The starting design is a 91-residue minibinder whose two helices lie against a four-helix bundle copper-binding protein from Nitrospirota. All structures and outcomes here are computed, and none has been measured.

Target sequence: MSTSVQSVDQHRLDCIQACLDCARICNTCGDDMIGIDMSEDEEAQELMTRCIRLCRDCSDICLLAAQWMGRTSAFAVRLCAFCVEMCELCAGVCEQHAPHHAMCGDCAKECRRCAELCHKMVLESVPPSTGGTA

Starting design: GRRRRRRARRAEEEDDAELARIEALAEQMEDFREELEEAQAEIKENGTPPSPDELEQLEMFEEVREAFNRRSDDFMEFRDEIMERRRRRKS

This is the structural model for those sequences.
Amino acid sequence: MSTSVQSVDQHRLDCIQACLDCARICNTCGDDMIGIDMSEDEEAQELMTRCIRLCRDCSDICLLAAQWMGRTSAFAVRLCAFCVEMCELCAGVCEQHAPHHAMCGDCAKECRRCAELCHKMVLESVPPSTGGTA
Amino acid sequence: GRRRRRRARRAEEEDDAELARIEALAEQMEDFREELEEAQAEIKENGTPPSPDELEQLEMFEEVREAFNRRSDDFMEFRDEIMERRRRRKS
């Protein structure tokens, strides 16, 4: 009886938590990278700065997605779709820095987990093929 | 030699993937903004005053619009940087 309702609510709650966890580690990772000295290598500094800014962008979007899911907004799923791409972009860039900064590896893992849960939100929002013609 | 060439190809593939995701994000952001603007117009043009939930959603729409505007500058800058590096690798 309440199992199917709990399953849907739990999935949304799991996604909210994943977004919050991702935002936390993205902020930590971005802040840690600010202190890294990439002097004498302009290209390396450029890549690091982009990673820092992507981490901030990803964190901000994840927090908004968690807020919208928490309010059960009709548009929360649309924001989750954007969050998938944002997290995958952030993860990909962070993975490029993981050999030099271990926190970036951890951040990438959380971003990919968050993207998976957001993607599941998007997939589950597609109505099943019903007899509900227009 | 061979390991270094494999790393160069992997870096090029990463740049291409990053650029493709930035382009997809920019497109989604534009589509999302249009969708939000339509929803706001529907709420304002209903024959009844907005419900408390609708007022809250209008406020959230503004938050997302502001966040997308701030991200637009980032994405344009990232795109330019990646395209410049990509061009250097291919020329």
């Amino acid at each position: 009886m309440s199992t199917s309702v709990q399953s849907v609510d739990q999935h949304r709650l799991d996604c909210i938590q994943a977004c919050l966890d991702c935002a936390r580690i993205c902020n930590t990772c971005g802040d840690d990278m600010i202190g890294i000295d990439m002097s004498e290598d302009e290209e390396a500094q450029e890549l690091m700065t982009r990673c820092i800014r992507l981490c901030r962008d990803c964190s901000d979007i994840c927090l908004l997605a968690a807020q919208w899911m928490g309010r059960t907004s009709a548009f929360a799923v649309r924001l989750c779709a954007f969050c998938v791409e944002m997290c995958e972009l952030c993860a990909g860039v962070c993975e490029q820095h993981a050999p030099h900064h271990a926190m970036c590896g951890d951040c990438a893992k959380e971003c990919r987990r968050c993207a998976e849960l957001c993607h599941k939100m998007v997939l589950e929002s597609v109505p099943p093929s019903t007899g509900g013609t227009a | 030699g061979r390991r270094r060439r494999r790393r160069a190809r992997r870096a090029e593939e990463e740049d291409d993937a990053e650029l493709a995701r930035i382009e997809a994000l920019a497109e989604q952001m534009e589509d999302f903004r249009e969708e939000l603007e339509e929803a706001q117009a529907e709420i304002k043009e209903n024959g009844t005053p907005p419900s408390p939930d609708e007022l809250e959603q209008l406020e959230m729409f503004e938050e997302v619009r502001e966040a997308f505007n701030r991200r637009s500058d980032d994405f344009m800058e990232f795109r330019d940087e990646i395209m410049e590096r990509r061009r250097r690798r291919k020329s």

The binder's first helix runs along the target's L89, F82 and F75. Its second reaches from the target's W68 to a charged patch around D57, R53 and R50. Mutations always refer to the binder, and each trial is compared with the template, the best design up to that point.

## Trial 1: E35A

Binder E35 rests on target F75 and forms a salt bridge with target R78. Would E35A be predicted to bind more weakly than the template, or more strongly?

Result: Much more weakly, most likely. No reliable pose emerges. Alanine has neither charge nor reach, which suggests that glutamate helps anchor the first helix.

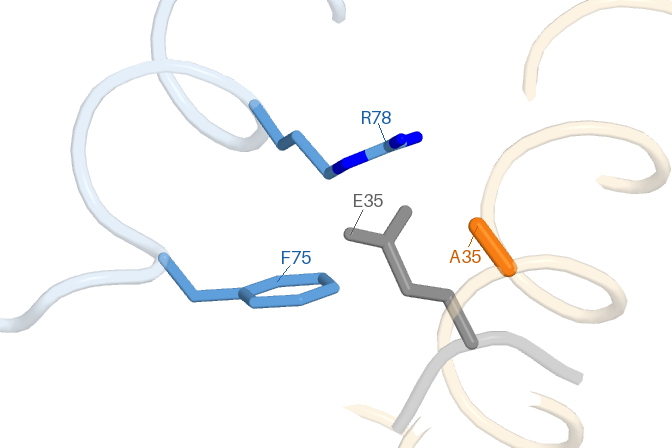
E35A beside target F75 and R78, with the old side chain gray, the new one orange and target residues blue. Throughout, dashed lines are the polar contacts of just the one model drawn; the discussion ignores those that don't recur across predictions.

## Trial 2: L25F/F32W/M60V

Binder L25 touches target F82, E85, M86 and L89; F32 touches W68, R78 and L79; and M60 touches W68 and R71. Is L25F/F32W/M60V a predicted gain, loss or wash?

Result: A large loss, with no dependable placement on the target. The bigger rings may crowd the interface, or valine may fall short, but their effects cannot be separated.

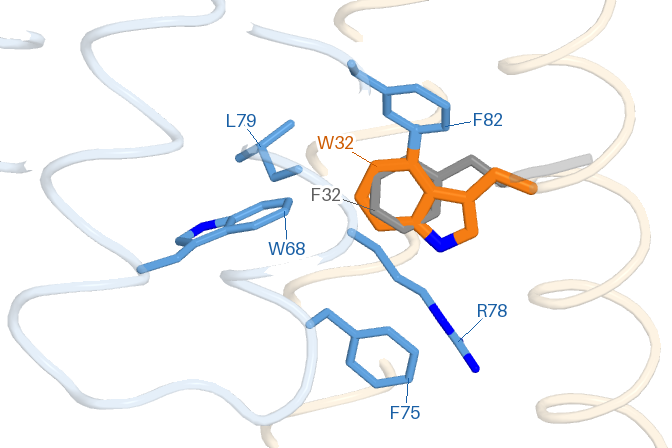
F32W with target W68, F75, R78, L79 and F82.

## Trial 3: E35G/E77A

Binder E35 pairs with target R78, and binder E77 with target R53. Imagine the template with only E35G/E77A changed. How would its predicted affinity compare?

Result: Far lower, and the pose becomes uncertain. Both salt bridges lose their acid, and glycine can loosen a helix. Given trial 1, losing E35 could be explanation enough.

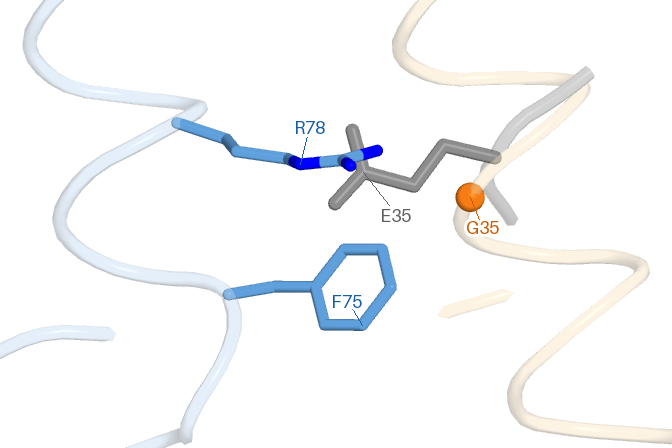
E35G with target F75 and R78.

## Trial 4: L25A/Q28K

Binder L25 and Q28 both meet target F82, with L25 also reaching M86 and L89. How does L25A/Q28K change predicted affinity?

Result: It lowers it sharply, leaving no convincing pose. Removing hydrophobic bulk while placing a charge beside an aromatic ring probably suits this patch poorly, though either change could dominate.

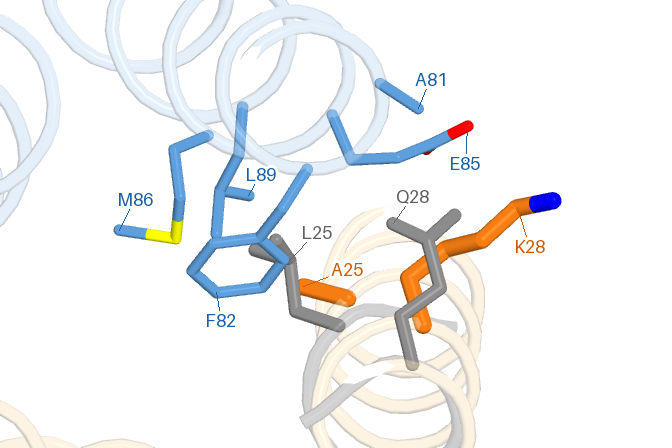
L25A/Q28K with target A81, F82, E85, M86 and L89.

## Trial 5: Q28L/M60Y/A67F

Binder Q28 lies on target F82, M60 lies on W68 and R71, and A67 only grazes L64. How would Q28L/M60Y/A67F alter modelled engagement?

Result: It strengthens it, and this variant becomes the template. L28 covers target A81 and F82. Y60 keeps the methionine's partners, reaches S73 and hydrogen-bonds to target R71, while F67 extends to D60 and I61. Burying more surface plausibly helps, but no single mutation can claim the gain.

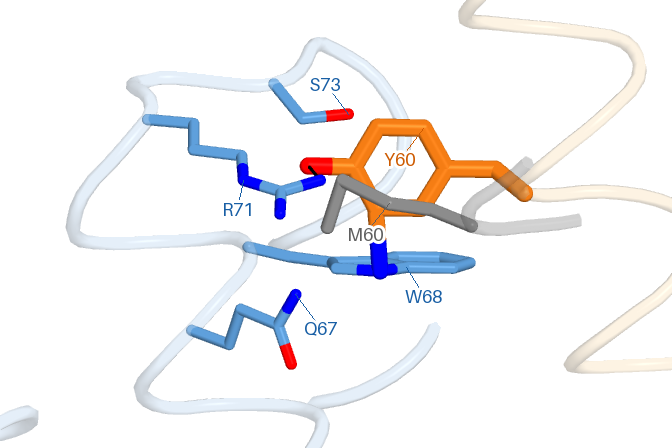
M60Y with target Q67, W68, R71 and S73.

## Trial 6: L25F/L28I/R71K

Binder L25 now touches target E85 and M86, L28 touches A81 and F82, and R71 forms salt bridges with D57 and D60. Is L25F/L28I/R71K expected to bind more weakly or more strongly?

Result: Much more weakly. F25 meets target F82 and M86, I28 loses A81, and K71 keeps the salt bridges. With the charge pairing intact, suspicion falls on the altered shapes at 25 and 28.

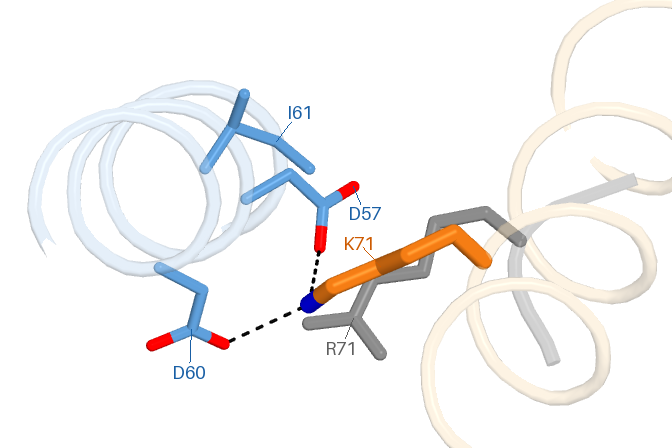
R71K with target D57, D60 and I61.

## Trial 7: L25R/L28M/E35D

Binder L25 and L28 cover the target surface from A81 to M86, while E35 pairs with R78. What is the prediction for L25R/L28M/E35D: gain, loss or wash?

Result: A heavy loss, without a trustworthy pose. Arginine brings charge to a largely nonpolar patch, and aspartate has less reach than glutamate. Either could matter, as could the methionine.

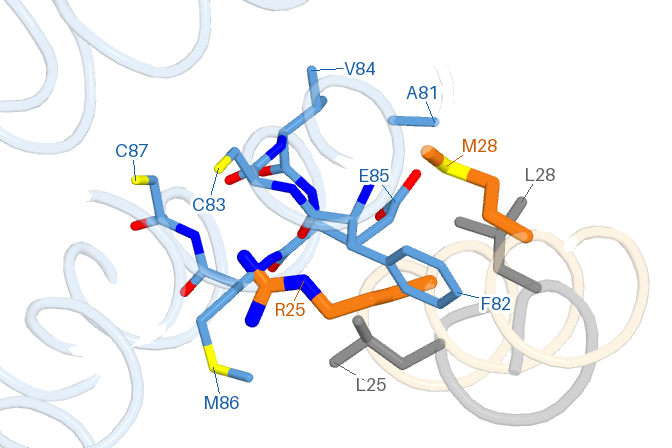
L25R/L28M, laid onto the earlier design's pose, near target A81, F82, E85 and M86.

## Trial 8: M29K/E35S/F61I

Binder M29 sits against target F82, E35 pairs with R78, and F61 rests on F75. Picture the template carrying M29K/E35S/F61I. Where would its computed affinity stand?

Result: Lower. S35 still touches and hydrogen-bonds to target R78, but K29 scarcely reaches F82 and I61 has no lasting contact. Thinner packing and the missing salt bridge may both contribute.

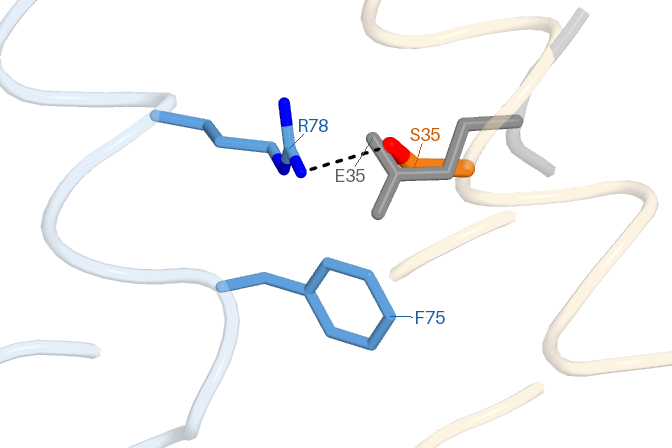
E35S with target F75 and R78.

## Trial 9: L28F/R71Q

Binder L28 fits against target A81 and F82, and binder R71 pairs with D57 and D60. What does L28F/R71Q do to expected affinity?

Result: It probably lowers it. F28 touches target E85 instead of the leucine's partners. Q71 lies against D57 and I61 but, being neutral, cannot form salt bridges. Either shift could account for the decline.

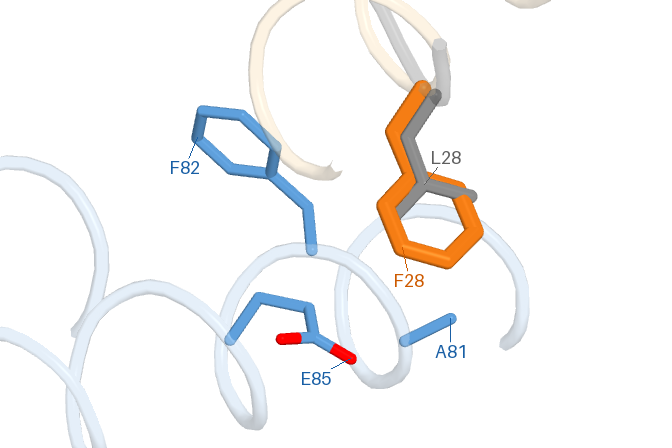
L28F with target A81, F82 and E85.

## Trial 10: E18Q

Binder E18 touches target L89 and hydrogen-bonds to Q96. How would E18Q change predicted engagement?

Result: It strengthens it, so E18Q joins the template. Q18 keeps the same contacts, while farther away binder E56 and E59 settle against target W68. A neutral amide may be easier to bury beside L89, although the local contacts alone do not explain the gain.

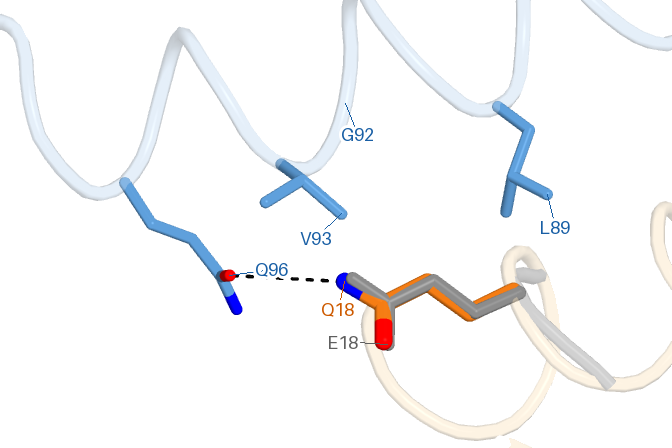
E18Q with target L89, G92, V93 and Q96.

## Trial 11: R21W/E56Y/F75T

Binder R21 pairs with target E85 and touches E88 and L89. Binder E56 meets target W68, S73 and F75, while the binder's own F75 rests on M86. Would R21W/E56Y/F75T be modelled as a weaker binder or a stronger one?

Result: Far weaker, with no settled pose. The variant gives up a salt bridge and an aromatic contact while adding bulky rings elsewhere, so the cause remains open.

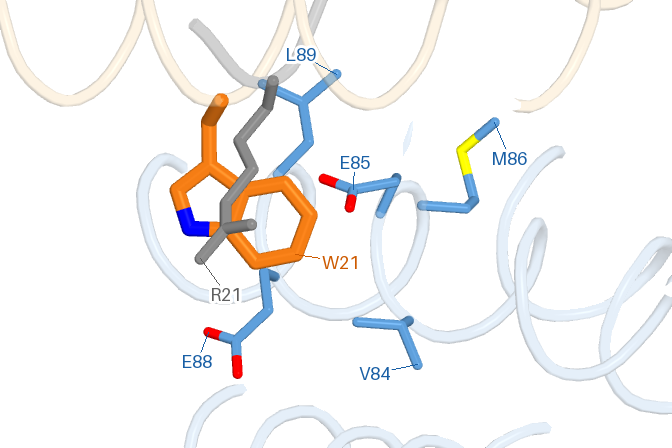
R21W, laid onto the earlier design's pose, near target E85, E88 and L89.

## Trial 12: L36I

Binder L36 makes no consistent contact with the target in this template. Does L36I compute as a gain, a loss or a wash?

Result: A wash, and the template stays. I36 also stays clear of the target. Some contacts shift elsewhere, but exchanging similar hydrophobic side chains here seems to matter little.

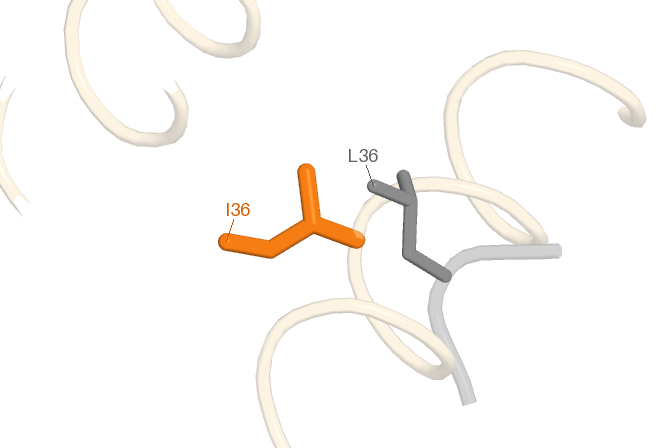
L36I, with no target residue close enough to draw.

## Trial 13: F32L/R71K

Binder F32 now only brushes target F82, and binder R71 pairs with D57 and D60. Suppose only F32L/R71K is changed. How would predicted affinity compare?

Result: It is higher, and both mutations enter the template. L32 nestles against target W68, F75 and R78, and K71 retains the salt bridges. Binder L25 regains target F82, while E35 and L36 regain F75. The smaller leucine may let the first helix seat better, though its effect is not isolated from the lysine's.

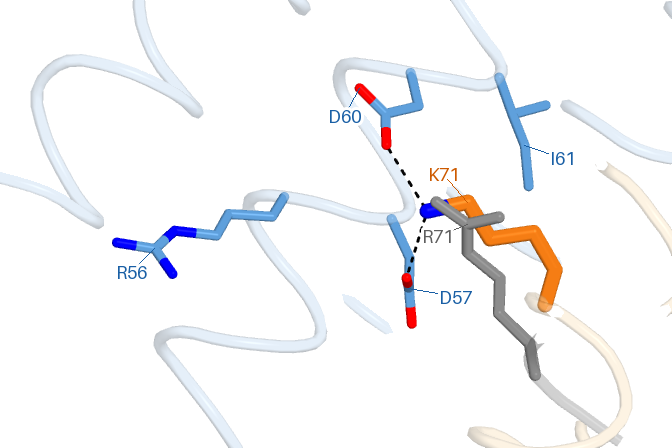
R71K with target R56, D57, D60 and I61.

## Trial 14: R21K

Binder R21 forms a salt bridge with target E85 and lies along E88 and L89. How does R21K affect computed affinity?

Result: It probably leaves it unchanged, and is not adopted. K21 preserves those contacts and adds a salt bridge to target E88. Either long, positive side chain appears to serve.

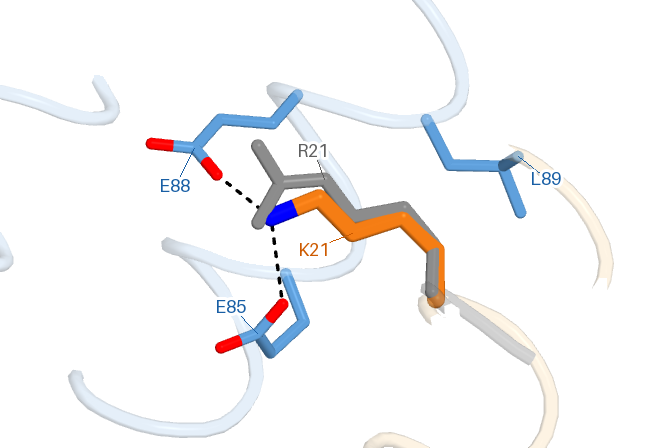
R21K with target E85, E88 and L89.

## Trial 15: E63R

Binder E63 has no regular partner on the target. What would E63R do to modelled engagement?

Result: It leaves it about the same, so the template stands. R63 finds no partner either, which likely explains why reversing the charge matters so little.

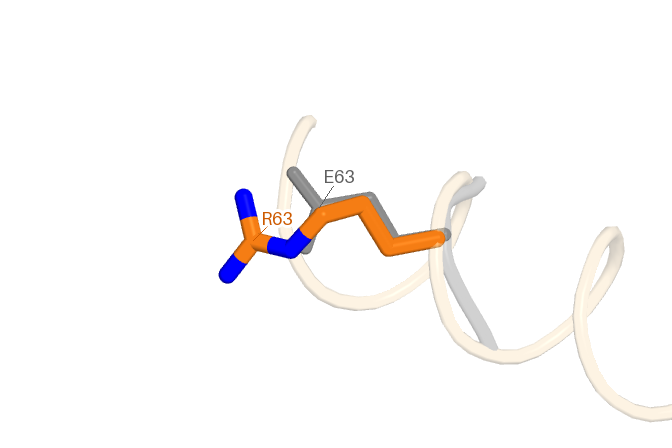
E63R, with no target residue near enough to show.

## Trial 16: E14L/R21K/R85M

Binder E14 hydrogen-bonds to target Q96, R21 pairs with E85, and R85 just skims L47. Is E14L/R21K/R85M predicted to bind more weakly or more strongly?

Result: Much more weakly. L14 cannot make the hydrogen bond and hardly reaches Q96, K21 pairs with target E85 and E88, and M85 rests on L47. Since R21K alone is neutral, the changes at 14 and 85 are the likelier causes.

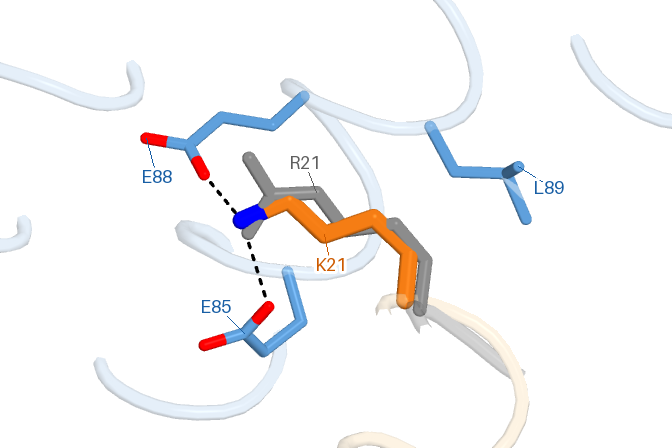
R21K, one mutation in this variant, with target E85, E88 and L89.

## Trial 17: R21K/R85M

Binder R21 pairs with target E85, while binder R85 has only a glancing contact with L47. Is R21K/R85M an expected gain, loss or wash?

Result: A loss. K21 again pairs with target E85 and E88, and M85 touches L47. Comparison with trial 14 points to R85M, for reasons its contacts do not reveal. The steeper fall in trial 16 implies a further cost from E14L, plausibly the lost hydrogen bond.

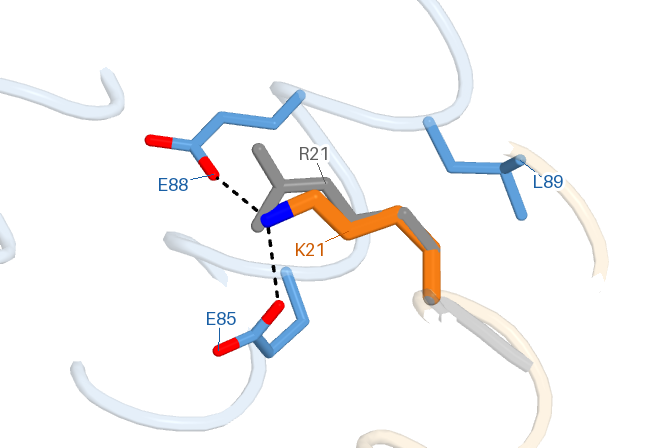
R21K beside target E85, E88 and L89.

## Trial 18: R21K/L36I

Binder R21 pairs with target E85, and L36 now touches target F75. Imagine the template with R21K/L36I. How would its modelled affinity compare?

Result: Roughly unchanged, and neither mutation is kept. K21 pairs with target E85 and E88, and I36 holds the F75 contact. Both conservative swaps seem to preserve the chemistry needed.

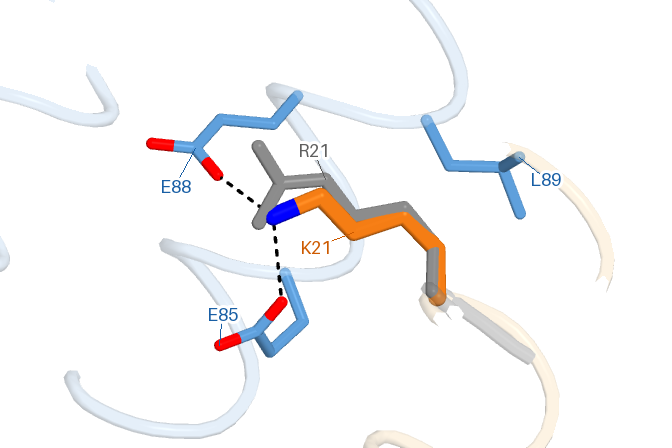
R21K facing target E85, E88 and L89.

## Trial 19: A11L

Binder A11 has no stable contact with the target. How does A11L change predicted affinity?

Result: It probably leaves it unchanged, and the template is retained. L11 makes no lasting contact either, so its extra bulk apparently goes unused.

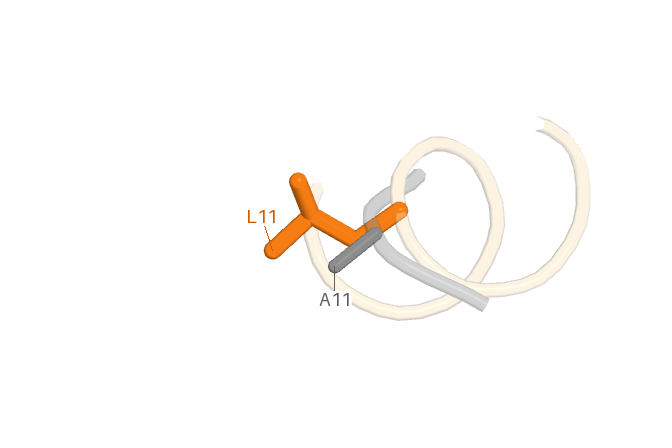
A11L, with no target residue close enough to appear.

## What this target wants

The best design comes from trial 13 and carries E18Q/Q28L/F32L/M60Y/A67F/R71K. It is predicted to bind far better than the starting design, with a confidently modelled interface.

Final design: GRRRRRRARRAEEEDDAQLARIEALAELMEDLREELEEAQAEIKENGTPPSPDELEQLEYFEEVREFFNRKSDDFMEFRDEIMERRRRRKS

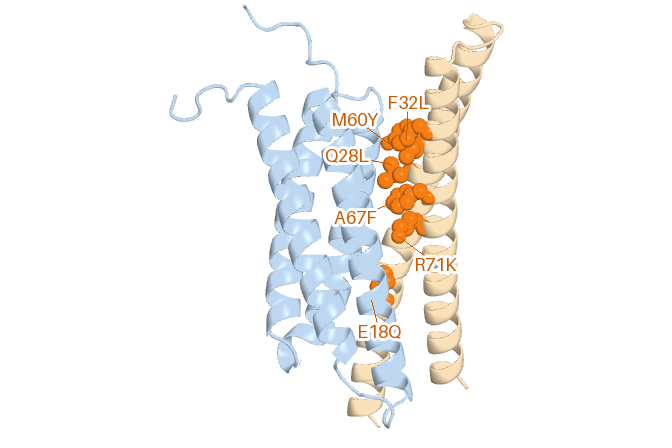
The whole final complex, with the target pale blue, the binder pale orange and side chains that differ from the start as orange spheres.

The predictions favor a close-fitting hydrophobic center. Leucines at binder 25, 28 and 32, together with M29, cover the target's F82, M86, A81, W68 and F75. On the second helix, aromatic side chains at 60, 61, 67, 68, 75 and 78 meet the surface running from target W68 and F75 through L64 and F82 to L54. Most of these positions were changed only in groups or not at all, so their individual importance is uncertain.

Around that center, the predictions favor matched polar partners: glutamate at binder 35 for target R78, glutamate at 14 for Q96, and neutral glutamine at 18 beside L89. Lysine or arginine suits binder 21, facing target E85, and binder 71, facing D57 and D60. The binder's acids at 74, 77 and 81 meet target R50 and R53.

The predictions argue against shortening binder E35, replacing L25, or putting leucine at 14 or methionine at 85. Variants with larger rings at 28 or 32 also fare poorly, though always alongside other mutations. The swaps tried at 11, 36 and 63 make little computed difference, so bulk or charge seems to offer little unless it meets a suitable partner on the target.